# Fitting a minibinder to an Hpt domain

A histidine, the kind of residue that gives histidine phosphotransfer (Hpt) domains their name, sits at the edge of this binding site. The target is an Hpt domain-containing protein from a Halieaceae bacterium, and the binder is a helical miniprotein of 65 residues. Every structure and binding effect here is computed, not measured in a laboratory.

Target sequence: MPLVRAELLGRLKSMQTTPLPIDFAALTELMGGNHDGVCSLLEMFVSELLADLTASTIAIEANDRTTLQQIAHRLKGTSANLTALMLSATASELEQSCKEADDPQLLASHQKMIEQGTRLREAIAHWLDSASPTNESETDLSS

Starting binder: MSEALKIALKLLEERKELFTEEEAKELEKRIEEVIKKYNLNPSESKELYFKLAIKVIRNSSRRSQ

Modelled complex:
């Protein structure tokens, strides 16, 4: 079974070399090295992202294409602004699907956006937890 | 002063295709108001841009303008 193992290792290596759903270093550089500002921005965005993903699921279950389109449009713009281009692309596809796609294609587009939104939320959560300077040093005992 | 404003407006210009014309006008107006009112430095103006951009896009899409 060496071929199967090699293929699995190749897939894992590809995933590890694939860009994260957002380039945190690039965003930090755009913020002038303001790590605390990046954390605050991402905390605000993650809260809104979770709410939007939940609302999109409610909207598609209710067959409410108007609300779903509004959510997709919002996620497209806000995620692109943070350079989260994978989520933005799937949100753009969903926005278009709300206008023109049949129900099976709409559902597929929504699932793709949910997958990318989940990846992004998890990447942000992991980055905030592991890169946060407050994990050890922010129990500020100097008084 | 104007350096902080130039920086935030440059970020908007580089990302202008992400906004409708109404969103871009609203964002520019709010950036200018806040930077002048609080005399923000360049780092603060960058953070302001990103946070306001999210709020402006969200408000625009909710109203279905």
């Amino acid at each position: 079974m060496p071929l199967v193992r090699a293929e699995l290792l190749g897939r894992l290596k590809s995933m590890q070399t694939t860009p994260l759903p957002i380039d945190f270093a690039a965003l930090t550089e755009l913020m002038g090295g303001n790590h605390d500002g990046v954390c605050s921005l991402l905390e605000m965005f993650v809260s809104e992202l979770l709410a939007d993903l939940t609302a999109s699921t409610i909207a598609i279950e209710a067959n409410d294409r108007t609300t779903l389109q509004q959510i997709a449009h919002r996620l497209k713009g806000t995620s692109a602004n943070l350079t989260a281009l994978m989520l933005s692309a799937t949100a753009s596809e969903l926005e278009q699907s709300c206008k023109e796609a049949d129900d099976p294609q709409l559902l597929a587009s929504h699932q793709k956006m949910i997958e990318q939104g989940t990846r992004l939320r998890e990447a942000i959560a992991h980055w905030l937890d592991s890169a946060s300077p407050t994990n050890e040093s922010e129990t500020d005992l100097s008084s | 002063m104007s350096e902080a404003l130039k920086i935030a407006l440059k970020l908007l210009e580089e990302r202008k295709e992400l906004f409708t014309e109404e969103e871009a006008k609203e964002l520019e107006k709010r950036i200018e108001e806040v930077i002048k009112k609080y005399n923000l430095n360049p780092s603060e103006s960058k953070e302001l841009y990103f946070k306001l951009a999210i709020k402006v896009i969200r408000n625009s899409s909710r109203r279905s303008q």

The binder's third helix makes most of the contacts. Its F50 and I54 rest on a largely hydrophobic patch, K51 hydrogen-bonds to target S40, and R58 forms salt bridges with target E48 and D52. From the first helix, R15 and L18 reach target N81. This design begins as the current lead, and all mutations are in the binder.

## Round 1

Problem: Does L18→F + K46→R compromise recognition of the target?

Solution: Yes, predicted recognition is severely compromised. L18 lies against target A80 and N81, and K46, in helix 3, against target M31. Both replacements are larger, but the variant cannot be placed reliably, so crowding is only a guess.

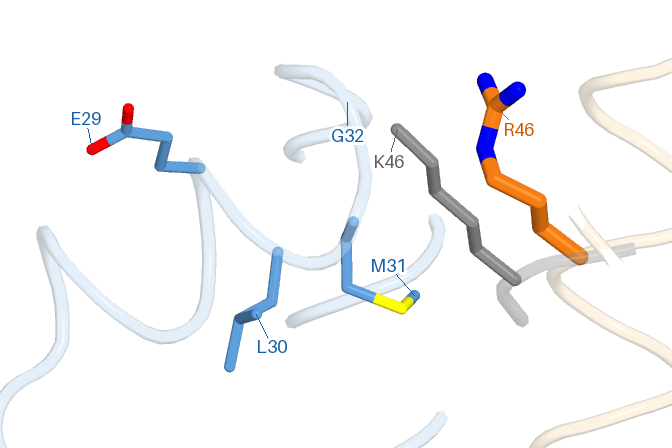
K46→R is overlaid on the earlier pose near target M31 and G32, with the old side chain gray, the new one orange and target residues blue. Only one of the repeated predictions is pictured each time, with dashes for its possible hydrogen bonds; the text goes by what most predictions agree on, which may be fewer bonds.

## Round 2

Problem: Is L18→F + S61→T worth synthesizing for tighter binding?

Solution: No, it is predicted to bind far worse. A ring replaces the leucine beside target A80, while S61 in helix 3, which only grazes target Q70, H73 and R74, gains a methyl group. No dependable pose emerges to separate their effects.

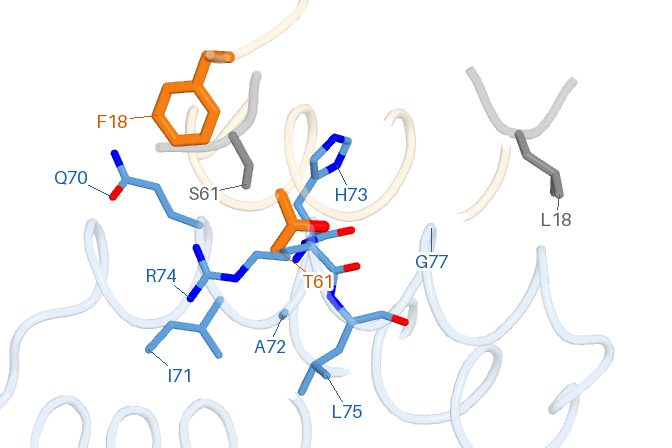
S61→T + L18→F is laid onto the earlier pose, with target Q70, H73 and R74.

## Round 3

Problem: With E47→L + S61→T, does the binder hold on any differently?

Solution: Yes, its modelled hold weakens. E47, in helix 3, sits against target M31 and G37. Leucine might seem a natural partner for methionine, but this variant's placement is uncertain and the loss goes unexplained.

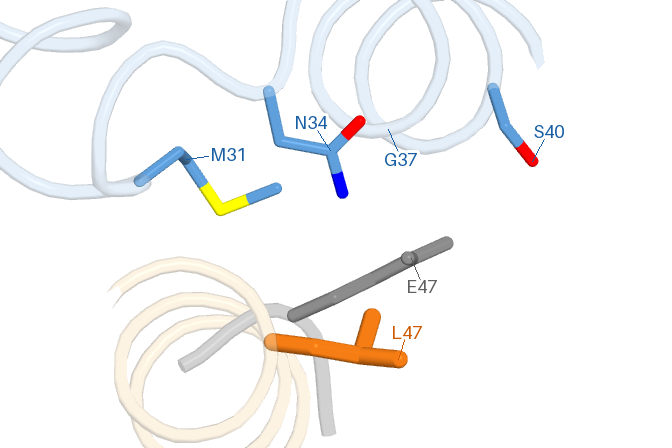
E47→L is superimposed on the earlier pose beside target M31 and G37.

## Round 4

Problem: Does L18→E + S43→D compromise recognition?

Solution: Yes, computed recognition falls sharply, leaving no trustworthy pose. One negative charge replaces the leucine against target A80, and another replaces the helix 3 serine that hydrogen-bonds to target N34. Partly burying either charge could be costly.

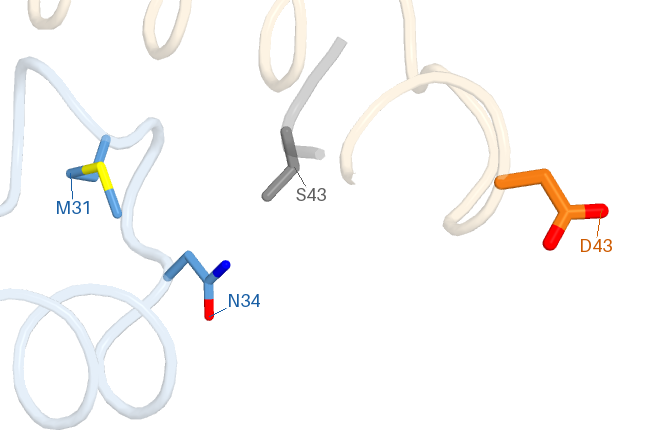
S43→D appears on the earlier pose with target M31 and N34.

## Round 5

Problem: Is R15→A + E47→A worth making for tighter binding?

Solution: No, much weaker binding is expected. Alanine can neither reproduce R15's hydrogen bond to the backbone of target N81 nor reach as far as E47 toward target M31. Either loss may matter, though the new arrangement is unresolved.

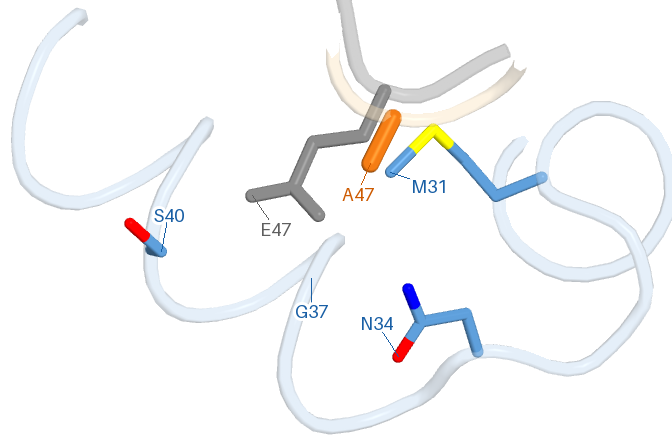
E47→A is overlaid on the earlier pose near target M31 and G37.

## Round 6

Problem: If we swap in R15→W + Y49→I, does the binder's hold change?

Solution: Yes, it is predicted to loosen. R15 and Y49, from helices 1 and 3, both hydrogen-bond to target N81. The more hydrophobic replacements probably serve that polar residue poorly, but there is no reliable pose to check.

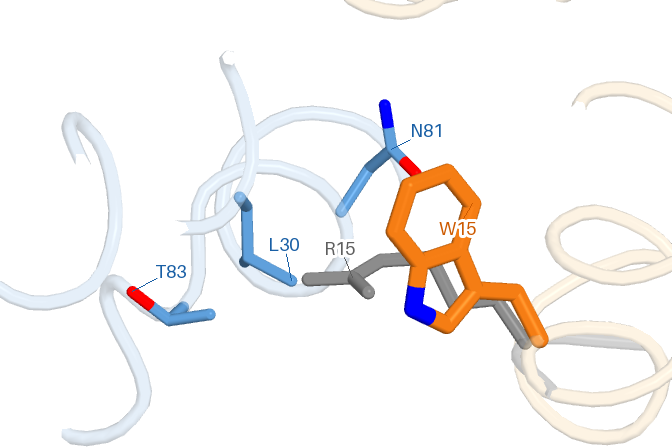
R15→W is laid onto the earlier pose beside target L30 and N81.

## Round 7

Problem: Does S43→N + I57→R impair recognition?

Solution: Yes, heavily, according to the prediction. S43 bonds to target N34, while I57 in helix 3 covers target G77 and T78. A long cation may fit badly there, close to target R74, although the variant's contacts cannot be established.

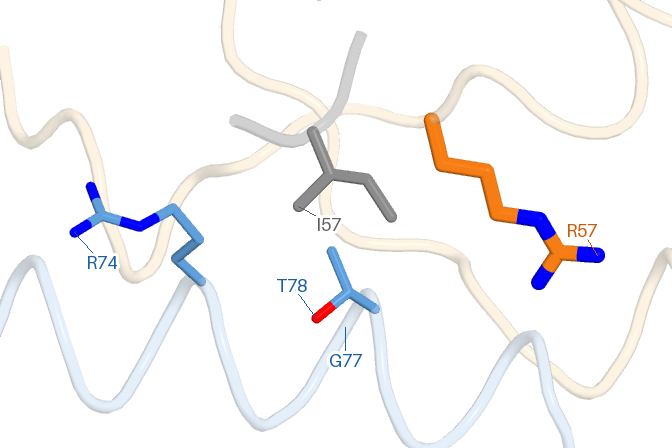
I57→R appears on the earlier pose with target R74, G77 and T78.

## Round 8

Problem: Is A24→V + I57→A worth synthesizing for tighter binding?

Solution: Yes, predicted binding improves greatly, and this becomes the current lead. A57 touches target R74 in place of G77 and T78. Position 24, in helix 2, has no lasting target contact before or after.

Elsewhere, binder I54 trades target T78 for E48, binder F19 meets target N81, and binder R15 gains target L30 while losing its bond to the N81 backbone. The smaller alanine may let the binder settle differently, but valine could also contribute through the fold.

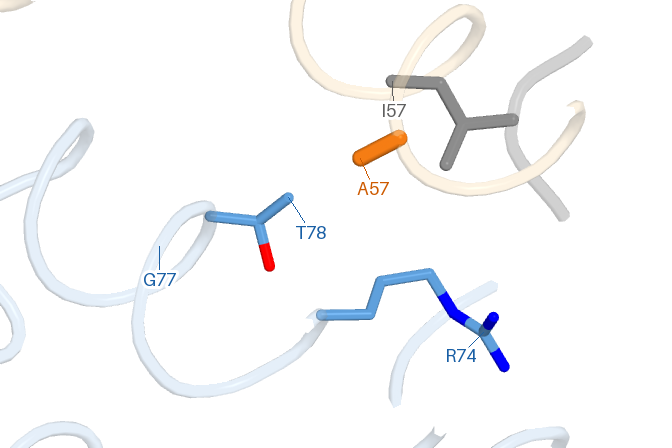
I57→A is shown with target R74, G77 and T78.

## Round 9

Problem: Does adding S43→N + S61→T change the binder's grip?

Solution: Not really; modelled binding is about the same, and the current lead stays. N43 loses serine's hydrogen bond to target N34 and only brushes M31 and G32. T61 gains packing against target Q70 and R74 and a hydrogen bond to the latter, perhaps offsetting that loss.

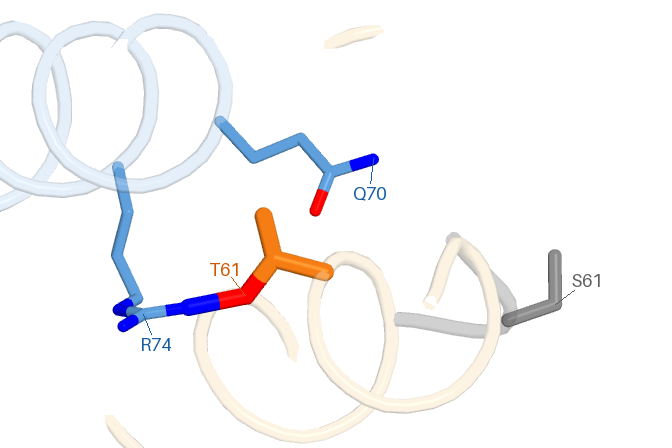
S61→T is shown near target Q70 and R74, with the old binder laid onto the new pose.

## Round 10

Problem: Does S43→N + K46→R compromise recognition?

Solution: No, predicted recognition improves, and both mutations join the current lead. N43 rests against target N34 instead of hydrogen-bonding to it. R46 keeps target M31 and also reaches the loop residue G32. Arginine's broad tip may cover this edge better, though neither mutation is tested alone.

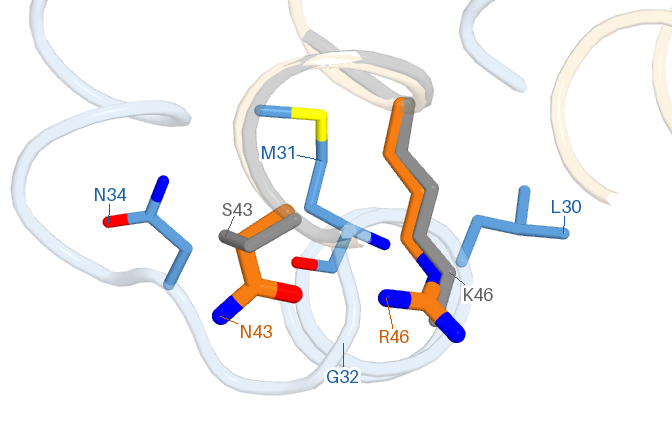
S43→N + K46→R is shown with target M31, G32 and N34.

## Round 11

Problem: Is R46→M + E47→I worth making for a tighter complex?

Solution: No, it is expected to bind far worse. M46 keeps target M31 but loses G32, I47 adds target G37 to its M31 contact, and binder R15 leaves target L30. This edge may suit long, charged side chains that pack with their stems and keep their tips in water.

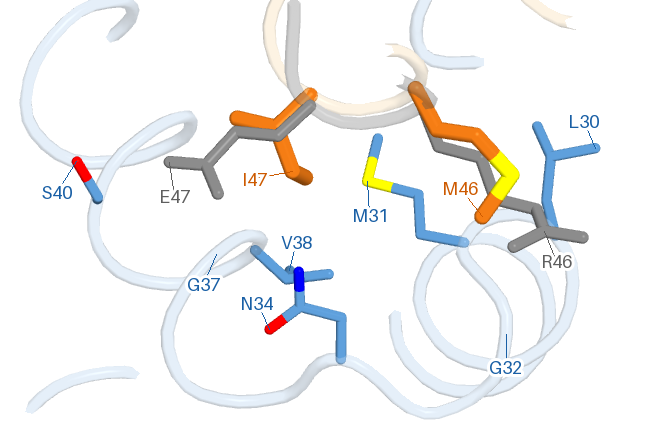
R46→M + E47→I is shown with target M31, G32 and G37.

## Round 12

Problem: With E23→N + Y49→H, does the binder hold on differently?

Solution: Yes, its computed hold is much weaker, with no settled pose. E23, in helix 2, only skims target H73, whereas Y49 both packs against and hydrogen-bonds to target N81. Histidine's shorter reach is a plausible but unproven cause.

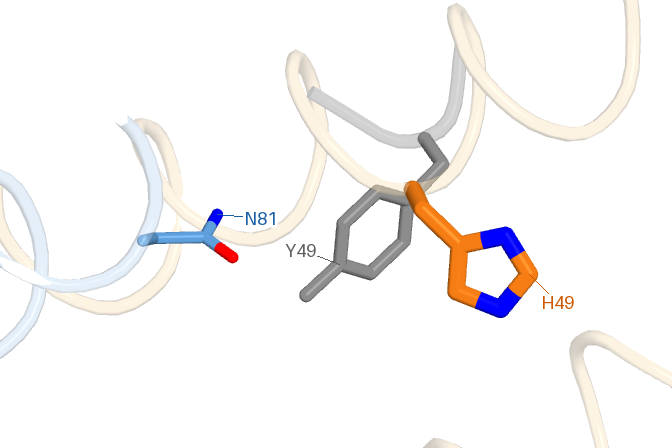
Y49→H is overlaid on the earlier pose beside target N81.

## Round 13

Problem: Does A53→V + S61→T compromise recognition?

Solution: Yes, modelled recognition drops steeply. In helix 3, V53 presses on target T78 and N81, which alanine hardly reaches, and T61 keeps serine's hydrogen bond to target R74 while adding packing. However, binder F50 loses target N81 and L82, suggesting that added bulk displaces a more valuable contact.

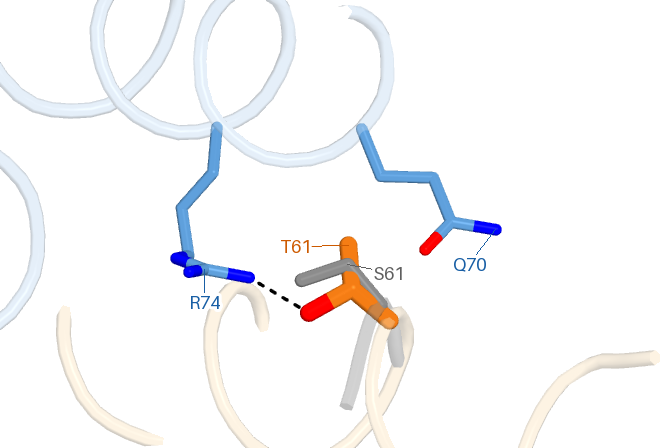
S61→T is shown with target Q70 and R74.

## Round 14

Problem: Is L18→M + Y49→N worth synthesizing for tighter binding?

Solution: No, predicted binding is far poorer. Both original residues lie against target N81. Asparagine can form hydrogen bonds but lacks tyrosine's length and ring, which may be why no convincing pose forms.

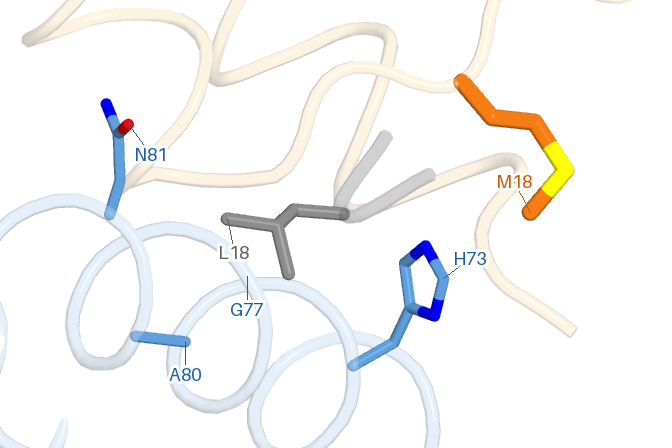
L18→M is laid onto the earlier pose near target A80 and N81.

## Round 15

Problem: If we swap in L18→M + R62→D, does the hold change?

Solution: Not really; the prediction is much as before, so neither mutation is kept. M18 preserves packing against target A80 and N81, and position 62 in helix 3 has no steady contact either way. Binder R15 shifts from target L30 toward N81, and binder S64 bonds to target Q70. Methionine seems tolerated, which casts suspicion on Y49→N in round 14.

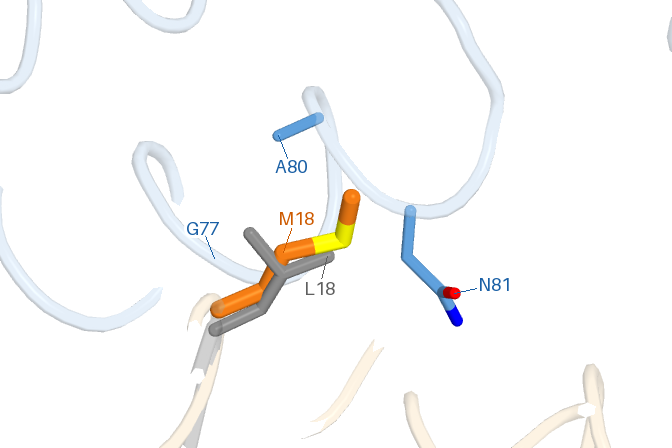
L18→M is shown with target G77, A80 and N81.

## Round 16

Problem: Does R15→L + I54→V impair recognition?

Solution: Yes, computed recognition is far worse. Leucine cannot supply R15's hydrogen bond to target N81, and valine shortens the side chain lying across target M44, F45 and E48. With the pose in doubt, either could be responsible.

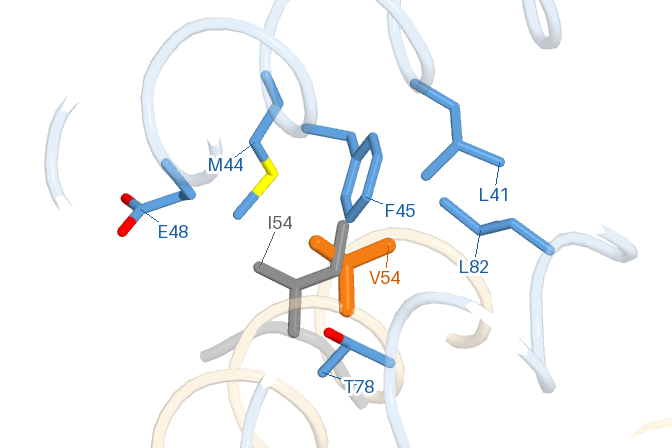
I54→V appears on the earlier pose with target M44, F45 and E48.

## Round 17

Problem: Is R15→E + A57→G worth making for tighter binding?

Solution: No, a large loss of binding is predicted. Glutamate reverses the charge beside target L30 and N81, while glycine removes the methyl group touching target R74 and may destabilize helix 3. No reliable pose distinguishes these explanations.

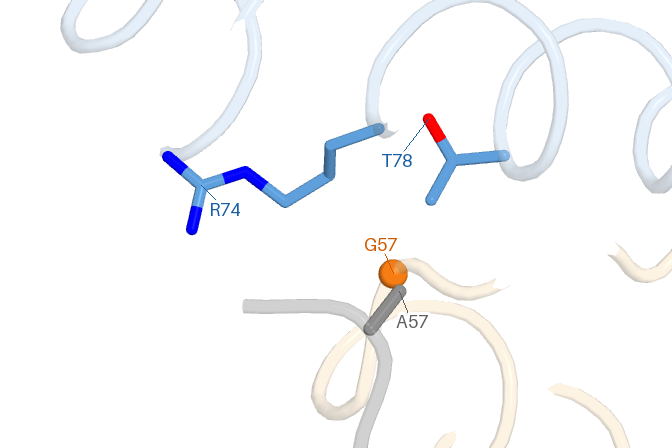
A57→G is shown with target R74 and T78.

## Round 18

Problem: With L18→F + A57→Y, does the binder grip any differently?

Solution: Yes, its predicted grip weakens. F18 still meets target A80 and N81, and Y57 spreads over target R74, G77 and T78. Binder E23 gains a hydrogen bond to target H73, but binder F19 loses target N81 and binder R15 moves from target L30 back to the N81 backbone. This partly reverses the shifts of round 8, perhaps because position 57 is bulky again.

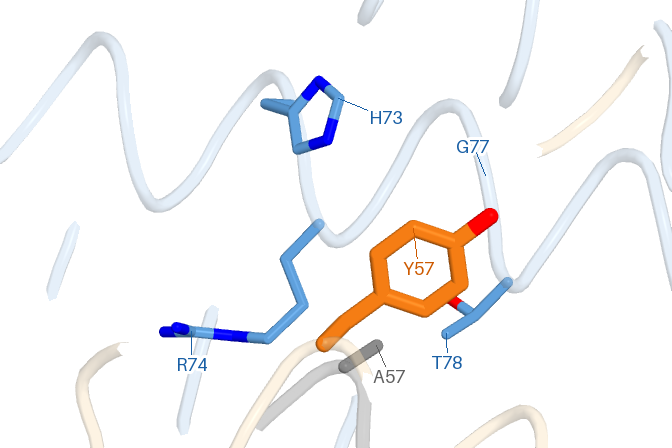
A57→Y is shown with target H73, R74, G77 and T78.

## What the target wants

The best design comes from round 10 and carries A24→V + S43→N + K46→R + I57→A. It is predicted to bind far better than the start, with a confidently modelled interface.

Final binder: MSEALKIALKLLEERKELFTEEEVKELEKRIEEVIKKYNLNPNESRELYFKLAIKVARNSSRRSQ

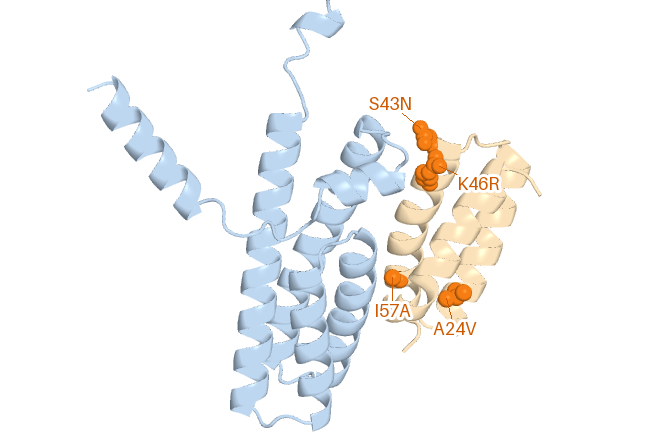
The final complex shows the target in pale blue and the binder in pale orange, with side chains changed from the start as orange spheres.

The predictions favor a hydrophobic center on helix 3, with aromatic F50 against target L27, L30, M31, L41 and L82, and I54 against target M44 and F45. Alongside, binder K51 bonds to target S40, and binder R58 pairs with target E48 and D52. F50, K51 and R58 are never mutated, so their importance is inferred from contacts alone.

Around target N81, the favored binder keeps long hydrogen-bonding side chains, R15 and Y49, with leucine or methionine at 18. Near target M31 and the adjoining loop, it uses polar N43 and charged R46 and E47. At 57 it has a small alanine, accompanied by valine at 24.

The predictions argue against extra bulk at binder positions 53 and 57, hydrophobic replacements at 46 and 47, and giving up R15 or Y49. Because every mutation is tried with a partner, these preferences are firmer for the pairs than for any single residue.